The starting design is an 86-residue helical minibinder set against a BRCT domain-containing protein from Macrococcus. All structures and binding effects described here are predicted by computation, not measured in a laboratory.

Target sequence: MSLKSKRAQMARYQTDLNRITPETSKVNKDHLFYNKRIAITGTLHMKRKDIVQYIVNNGGIYTEEIDTIDIFIMGKSKQGVAKKEGIVRNKIALGNEIMLINDDKLKDLIAFYDI

Starting binder: QSLKEAALEQAGKNAADLIREFAETRADPDVLEDIERRLGRQRRLADKVEREASPDDPEAQRRIRENRRLIRETERRAREVARAAQ

Predicted complex (target, then binder):
């Protein structure tokens, strides 16, 4: 697979993530994610597609724009995810209300709502 | 502050909106059913937080009591709106 083909595949994959819609018309309006703009970075215990599906099923808004987020989900990365984390932490230091969620917290939150 | 406490706080902030919606829909039974379902879920989540909370953590115990009081108050107000509409 050529480098151009990998880039095209990744662009299509990201476009597909942005098209994910709720699987139910009765979203939990009391969920922490409801009406929140949420970005994801790094590797988590779940597939990115399944995290986005969970977000939209609970009325959240998946976005790639870290400048406008309410929640930042941070997975593990050994490849320097720290750059995006640093940008978001600087925004928090400047007074933006952004919630940081690592993979352990995401796992706990999903289990919490499983009732 | 933990995510679970933030989750309960968010649900608690919704309680006034629930009652306002019910009153604005002239005590619509479908809206009442939605309120009861949402409050039931909130109660179950509060039960999970209480089971996990340390009895020696007075801040957690205070938040648990506050959340339960809010749920009961919302239930009472929903009944009052329903009676006033009859």

Two binder helices form the interface. On helix 1, L3 rests against target M99, I101 and K105, K4 lies against target F112, and N14 hydrogen-bonds to target D30 and the backbone of K29.

On helix 2, L45, K48 and V49 gather around target F112, with K48 also hydrogen-bonding to the target backbone. Binder R41 and R44 lean on target I115, R41 hydrogen-bonds to target N28, and R38 forms a salt bridge with target D30. This design is the first baseline, and each candidate is made from the baseline of the moment and compared with it.

## Candidate 1: A7V/R38K/K48V

What happens with A7V/R38K/K48V, spread over helices 1 and 2?

Prediction: The candidate ranks far lower and has no reliable placement on the target. Valine cannot reproduce K48's hydrogen bonds to the backbone of target A111 and F112. The other swaps enlarge the lightly engaged A7 and alter a salt-bridge partner of target D30, so the cause cannot be isolated.

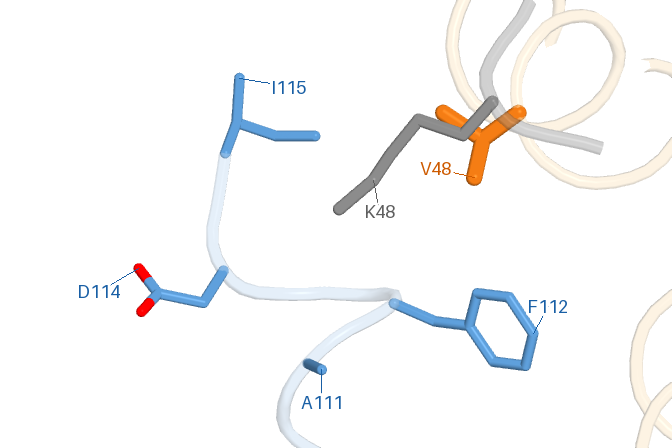
K48V beside target A111, F112, D114 and I115, with the old side chain gray, the new one orange and target residues blue. In every panel, a dashed line is a polar contact in that particular model; the discussion ignores those that don't recur across predictions.

## Candidate 2: L45I

Does L45I, a change of isomer on helix 2, matter?

Prediction: It is predicted to impair binding severely, leaving no dependable pose. L45 nestles against target F112, Y113 and I115. Isoleucine is similarly hydrophobic but branches nearer the backbone, which suggests that shape matters at this patch.

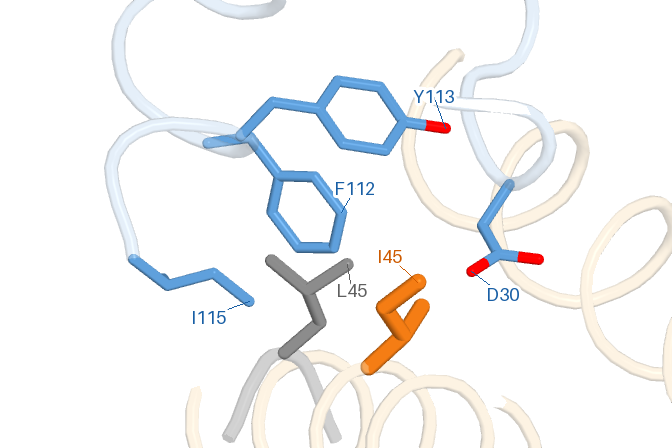
L45I with target D30, F112, Y113 and I115.

## Candidate 3: L45Y

How does an aromatic ring fare at the same position, in L45Y?

Prediction: The modelled interface deteriorates sharply, and the binder's position becomes uncertain. Tyrosine's ring and hydroxyl may be too bulky or too polar for the space leucine fills among target F112, Y113 and I115.

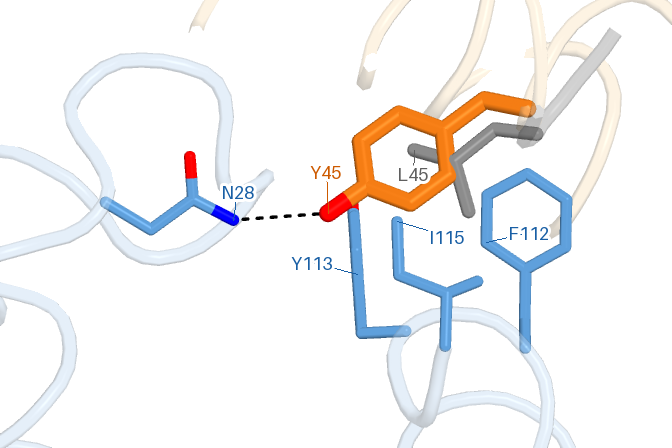
L45Y with target N28, F112, Y113 and I115.

## Candidate 4: K4I

What does K4I do near the start of helix 1?

Prediction: It ranks far lower, and no convincing complex emerges. K4 lies along target F112, and a shorter, branched side chain may be unable to do so. The loss of positive charge could also count.

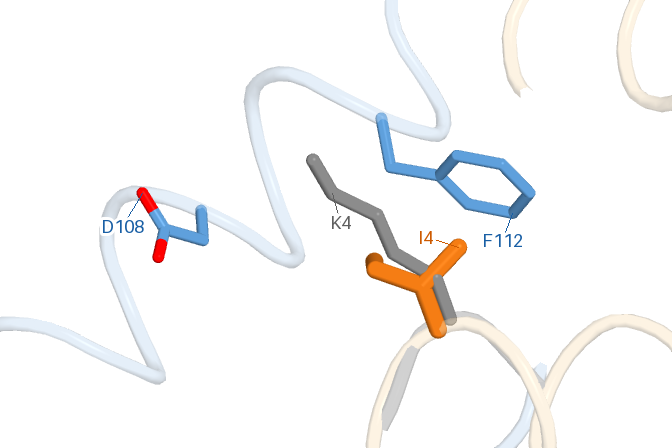
K4I with target D108 and F112.

## Candidate 5: N14Q

What follows when N14Q lengthens an amide on helix 1?

Prediction: The ranking is essentially unchanged. N14's hydrogen bonds to target K29 and D30 give way to a glancing touch, while binder A7 gains contact with target Y113. Those bonds may be dispensable, or the new contact may compensate. The starting design remains the baseline.

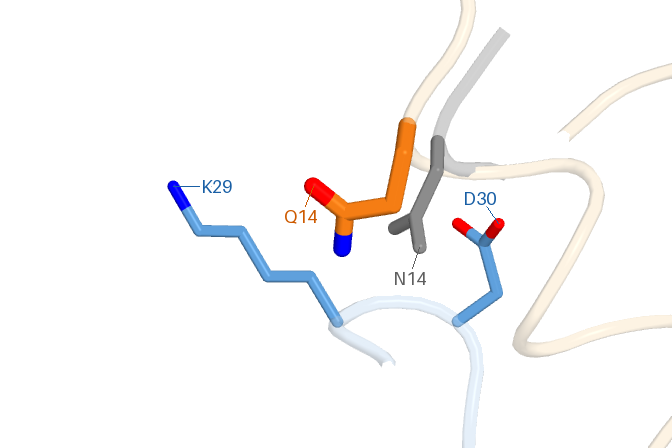
N14Q with target K29 and D30.

## Candidate 6: R63F

How does R63F, trading charge for a ring on helix 3, affect the design?

Prediction: The candidate ranks higher and becomes the baseline. Neither side chain touches the target consistently here, and binder R38 stops resting against target K29. The contacts do not clearly explain the gain, though an effect on the binder's own helical packing is possible.

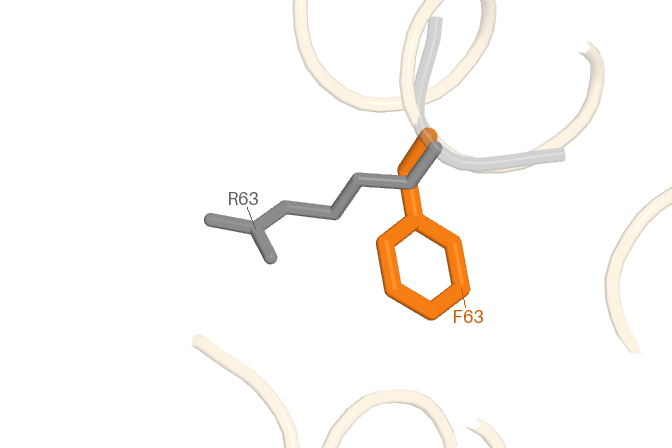
R63F, with no target residue near enough to be drawn.

## Candidate 7: K4R/R41L/K48H

What comes of changing three basic residues with K4R/R41L/K48H?

Prediction: The swaps are predicted to impair binding greatly, with no trustworthy pose. In the baseline, K4 meets target F112, R41 meets target N28 and I115, and K48 hydrogen-bonds to the backbone of target A111, F112 and D114. Histidine probably lacks the reach for those bonds, but any of the swaps could contribute.

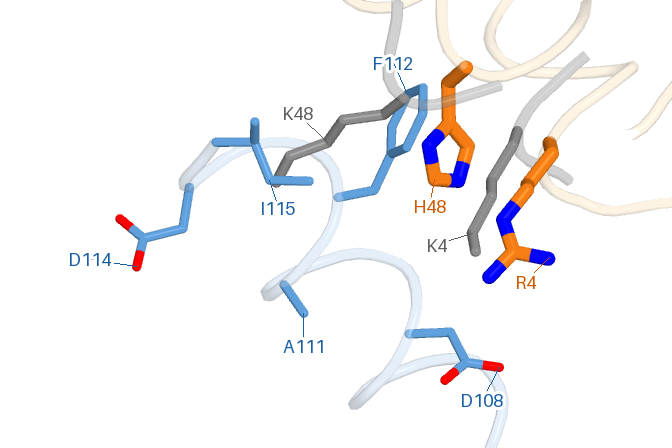
K48H and K4R with target D108, A111, F112, D114 and I115.

## Candidate 8: L3E

What is the effect of L3E, an acid at the beginning of helix 1?

Prediction: The modelled interface deteriorates badly, and the binder finds no clear seat. L3 lies among target L32, M99, I101, K105 and L109. Burying a carboxylate against this mostly hydrophobic surface is likely to be costly, even with a lysine nearby.

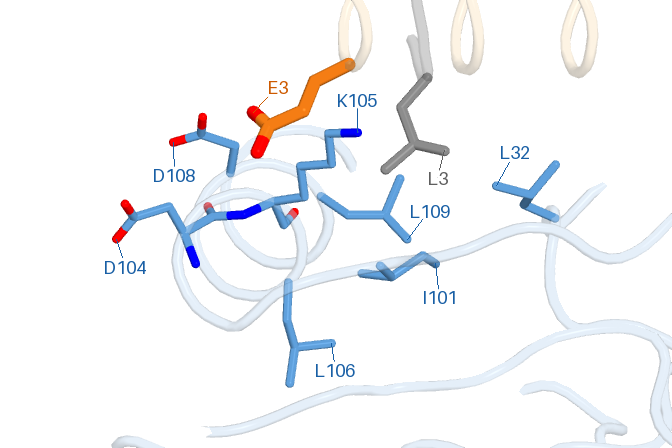
L3E laid onto the earlier design's pose, with target L32, I101, D104, K105, L106, D108 and L109.

## Candidate 9: A7S/N14M/K48H

Where does A7S/N14M/K48H rank?

Prediction: Far lower than the baseline, without a reliable pose. Serine adds polarity where A7 touches target F112, methionine removes the amide that bonds to target K29 and D30, and histidine shortens position 48. K48H is shared with candidate 7, which makes it a suspect without proving it responsible.

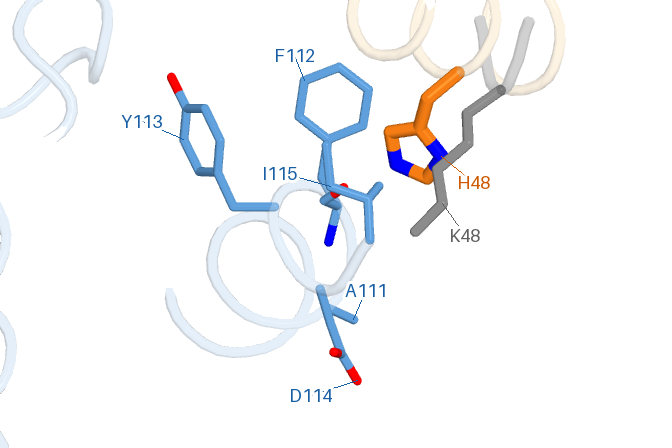
K48H laid onto the earlier design's pose, with target A111, F112, Y113, D114 and I115.

## Candidate 10: K48L

What does K48L do as a single swap on helix 2?

Prediction: It is predicted to impair binding heavily, and the complex is no longer well defined. Leucine could offer a hydrophobic surface to target F112 and I115, but its side chain cannot hydrogen-bond to the backbone of target A111, F112 and D114. Carbonyls at the end of a helix suit a positive donor, so lysine's reach and charged tip probably both matter. That reading also fits the valine and histidine candidates.

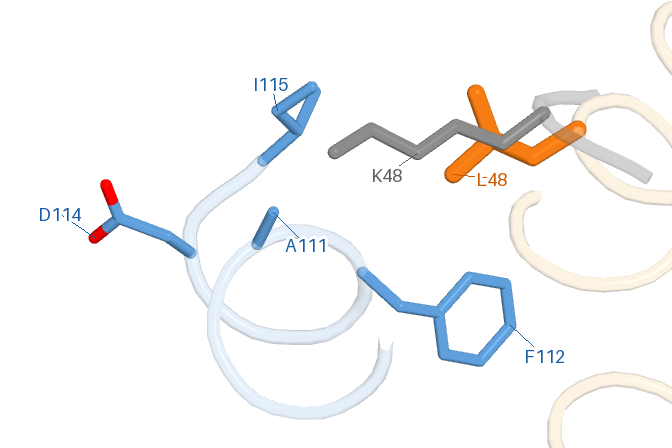
K48L with target A111, F112, D114 and I115.

## Candidate 11: Q42K/L45A/V49Y

What happens when Q42K/L45A/V49Y reshapes one face of helix 2?

Prediction: The candidate ranks far lower and sits differently on the target. Where Q42 only grazes target D30, K42 bonds to the backbone of target F112 and D114 and rests against D114 and I115. Y49 extends valine's contact with target F112 to K107, D108 and A111, with a hydrogen bond to D108. A45, however, keeps none of leucine's steady contacts. That loss may drive the shift, though no swap is isolated. New contacts in a different pose need not mean a better design.

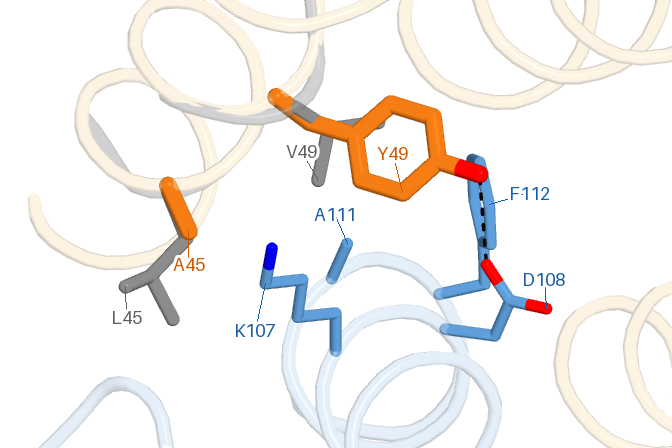
V49Y and L45A, with the old binder laid onto the new pose, beside target K107, D108, A111 and F112.

## Candidate 12: L45F

How does L45F, a ring without a hydroxyl, compare with leucine?

Prediction: The modelled interface deteriorates, though less drastically than with the other swaps here. F45 still meets target Y113 and I115, but it loses target F112, as do binder K4 and V49. The larger ring seems to disturb the fit around that residue.

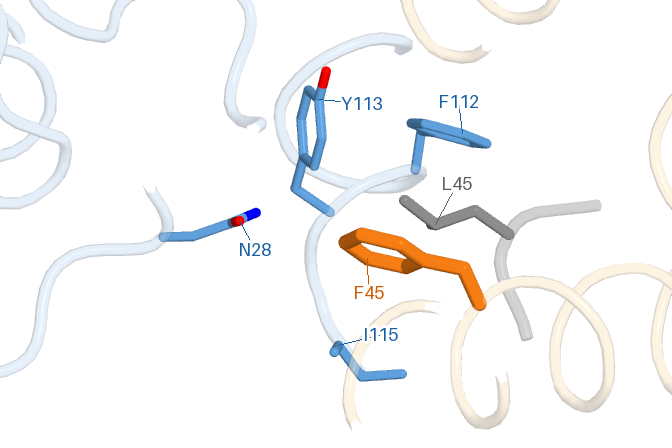
L45F with target N28, F112, Y113 and I115.

## Candidate 13: A7F

What does the added bulk of A7F do on helix 1?

Prediction: The ranking holds about level, so the swap is not kept. F7 retains alanine's contact with target F112 and also reaches target D30 and Y113. Meanwhile, binder A11 loses target D30, L45 loses target Y113 and V49 loses target F112. The ring appears to gain at its neighbours' expense.

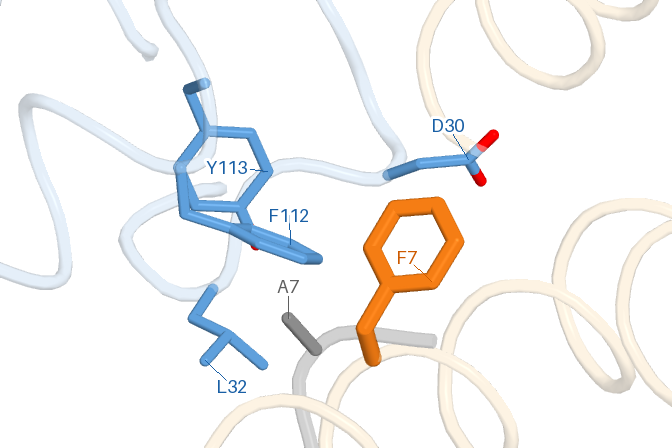
A7F with target D30, L32, F112 and Y113.

## Candidate 14: A7K

And what about A7K at the same site?

Prediction: It ranks far lower, with no settled pose. Since phenylalanine is tolerated, size alone is an unlikely cause. More plausibly, a charged group is poorly suited to the nonpolar surroundings where A7 meets target F112.

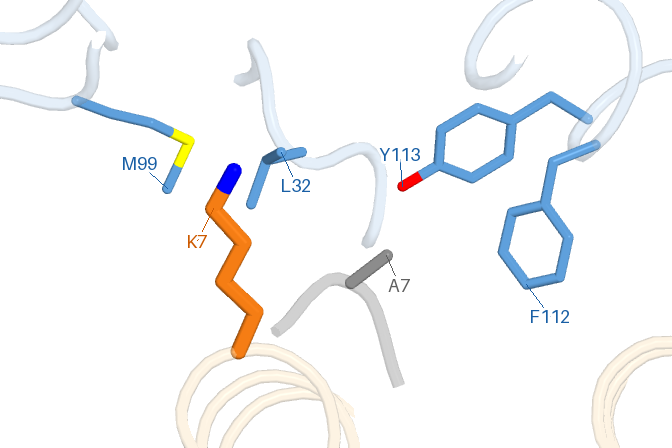
A7K laid onto the earlier design's pose, with target L32, M99, F112 and Y113.

## Candidate 15: E9K

What results from reversing a charge on helix 1 with E9K?

Prediction: The swap is predicted to improve binding and joins R63F in the baseline. Neither E9 nor K9 holds a steady target contact in this comparison. Binder R37 is no longer close to the like-charged target K26, while A11 loses target D30 and R44 loses target I115. These changes offer no clear explanation, although a better long-range charge match is possible.

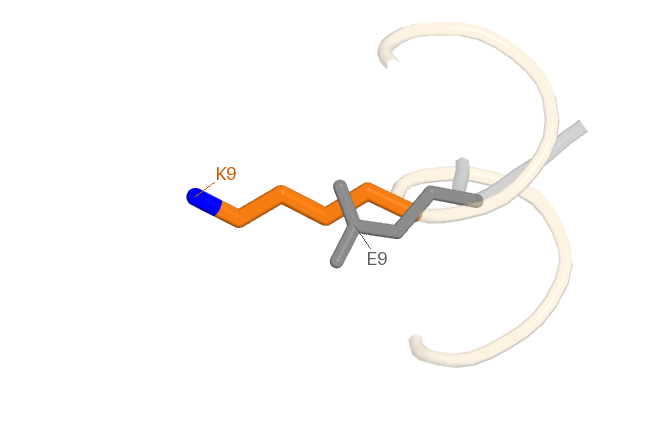
E9K, with no target residue close enough to appear.

## Candidate 16: Q1M/R38S/E66R

How does Q1M/R38S/E66R, spanning the N-terminus and helices 2 and 3, fare?

Prediction: The modelled interface improves, and all three swaps are kept. S38 hydrogen-bonds to target D30 in place of arginine's salt bridge. M1 brushes target E97 and M99, whereas Q1 has no lasting contact, and position 66 has none before or after.

Elsewhere, binder A6 gains contact with target M99. Binder Q10 settles against target D30 and moves its hydrogen bond from the backbone of target H31 to that of K29, which N14 releases. K48 no longer packs against target D114. The smaller serine may let the binder resettle against this loop, but no single swap can take the credit.

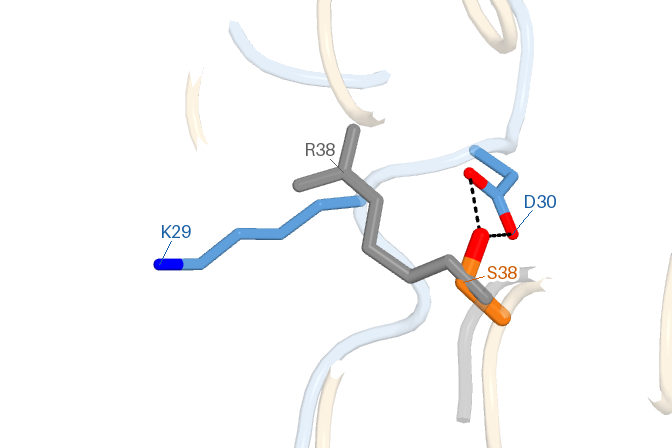
R38S with target K29 and D30.

## The resulting design

The best design is candidate 16, which carries Q1M/E9K/R38S/R63F/E66R and ranks far higher than the start.

Final binder: MSLKEAALKQAGKNAADLIREFAETRADPDVLEDIERSLGRQRRLADKVEREASPDDPEAQRFIRRNRRLIRETERRAREVARAAQ

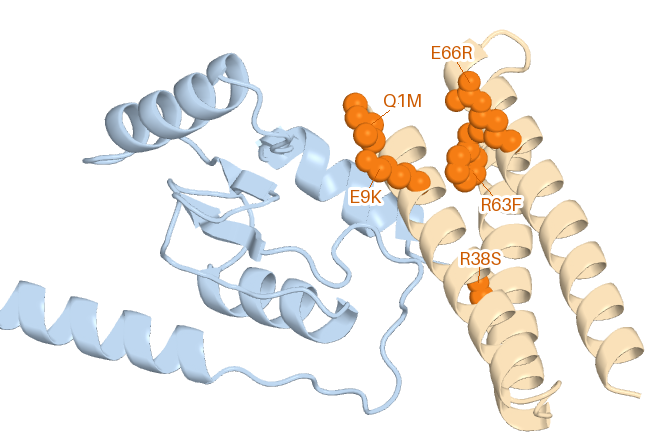
The whole final complex, with the target pale blue, the binder pale orange and side chains that differ from the start as orange spheres.

Its interface is predicted with confidence. Here K9 forms a salt bridge with target E97, and F63 rests against target F112. Neither contact is steady when its swap first appears, so they are only tentative explanations for those gains.

## What this target wants

The predictions favor a close hydrophobic fit around target F112, Y113 and I115. Binder position 45 does best with leucine, ahead of isoleucine and both rings tried. Lysine is favored at 48, where it reaches the target backbone, and at 4, although K4 has no steady contact in the final model. Position 3 favors leucine over an acid against the patch around target M99 and L109. Position 7 accepts alanine or phenylalanine, but lysine ranks far lower.

The polar contacts around target D30 appear more adaptable. Binder Q10, N14, S38, R41 and Q42 engage this loop in the final model, with glutamine tolerated at 14 and serine at 38 arriving as part of a favorable combination.

The predictions argue against placing charge at 3 or 7, reshaping L45, or replacing K4 or K48 with shorter hydrophobic side chains. They favor preserving that core and adjusting its surroundings, as with lysine at 9 and phenylalanine at 63.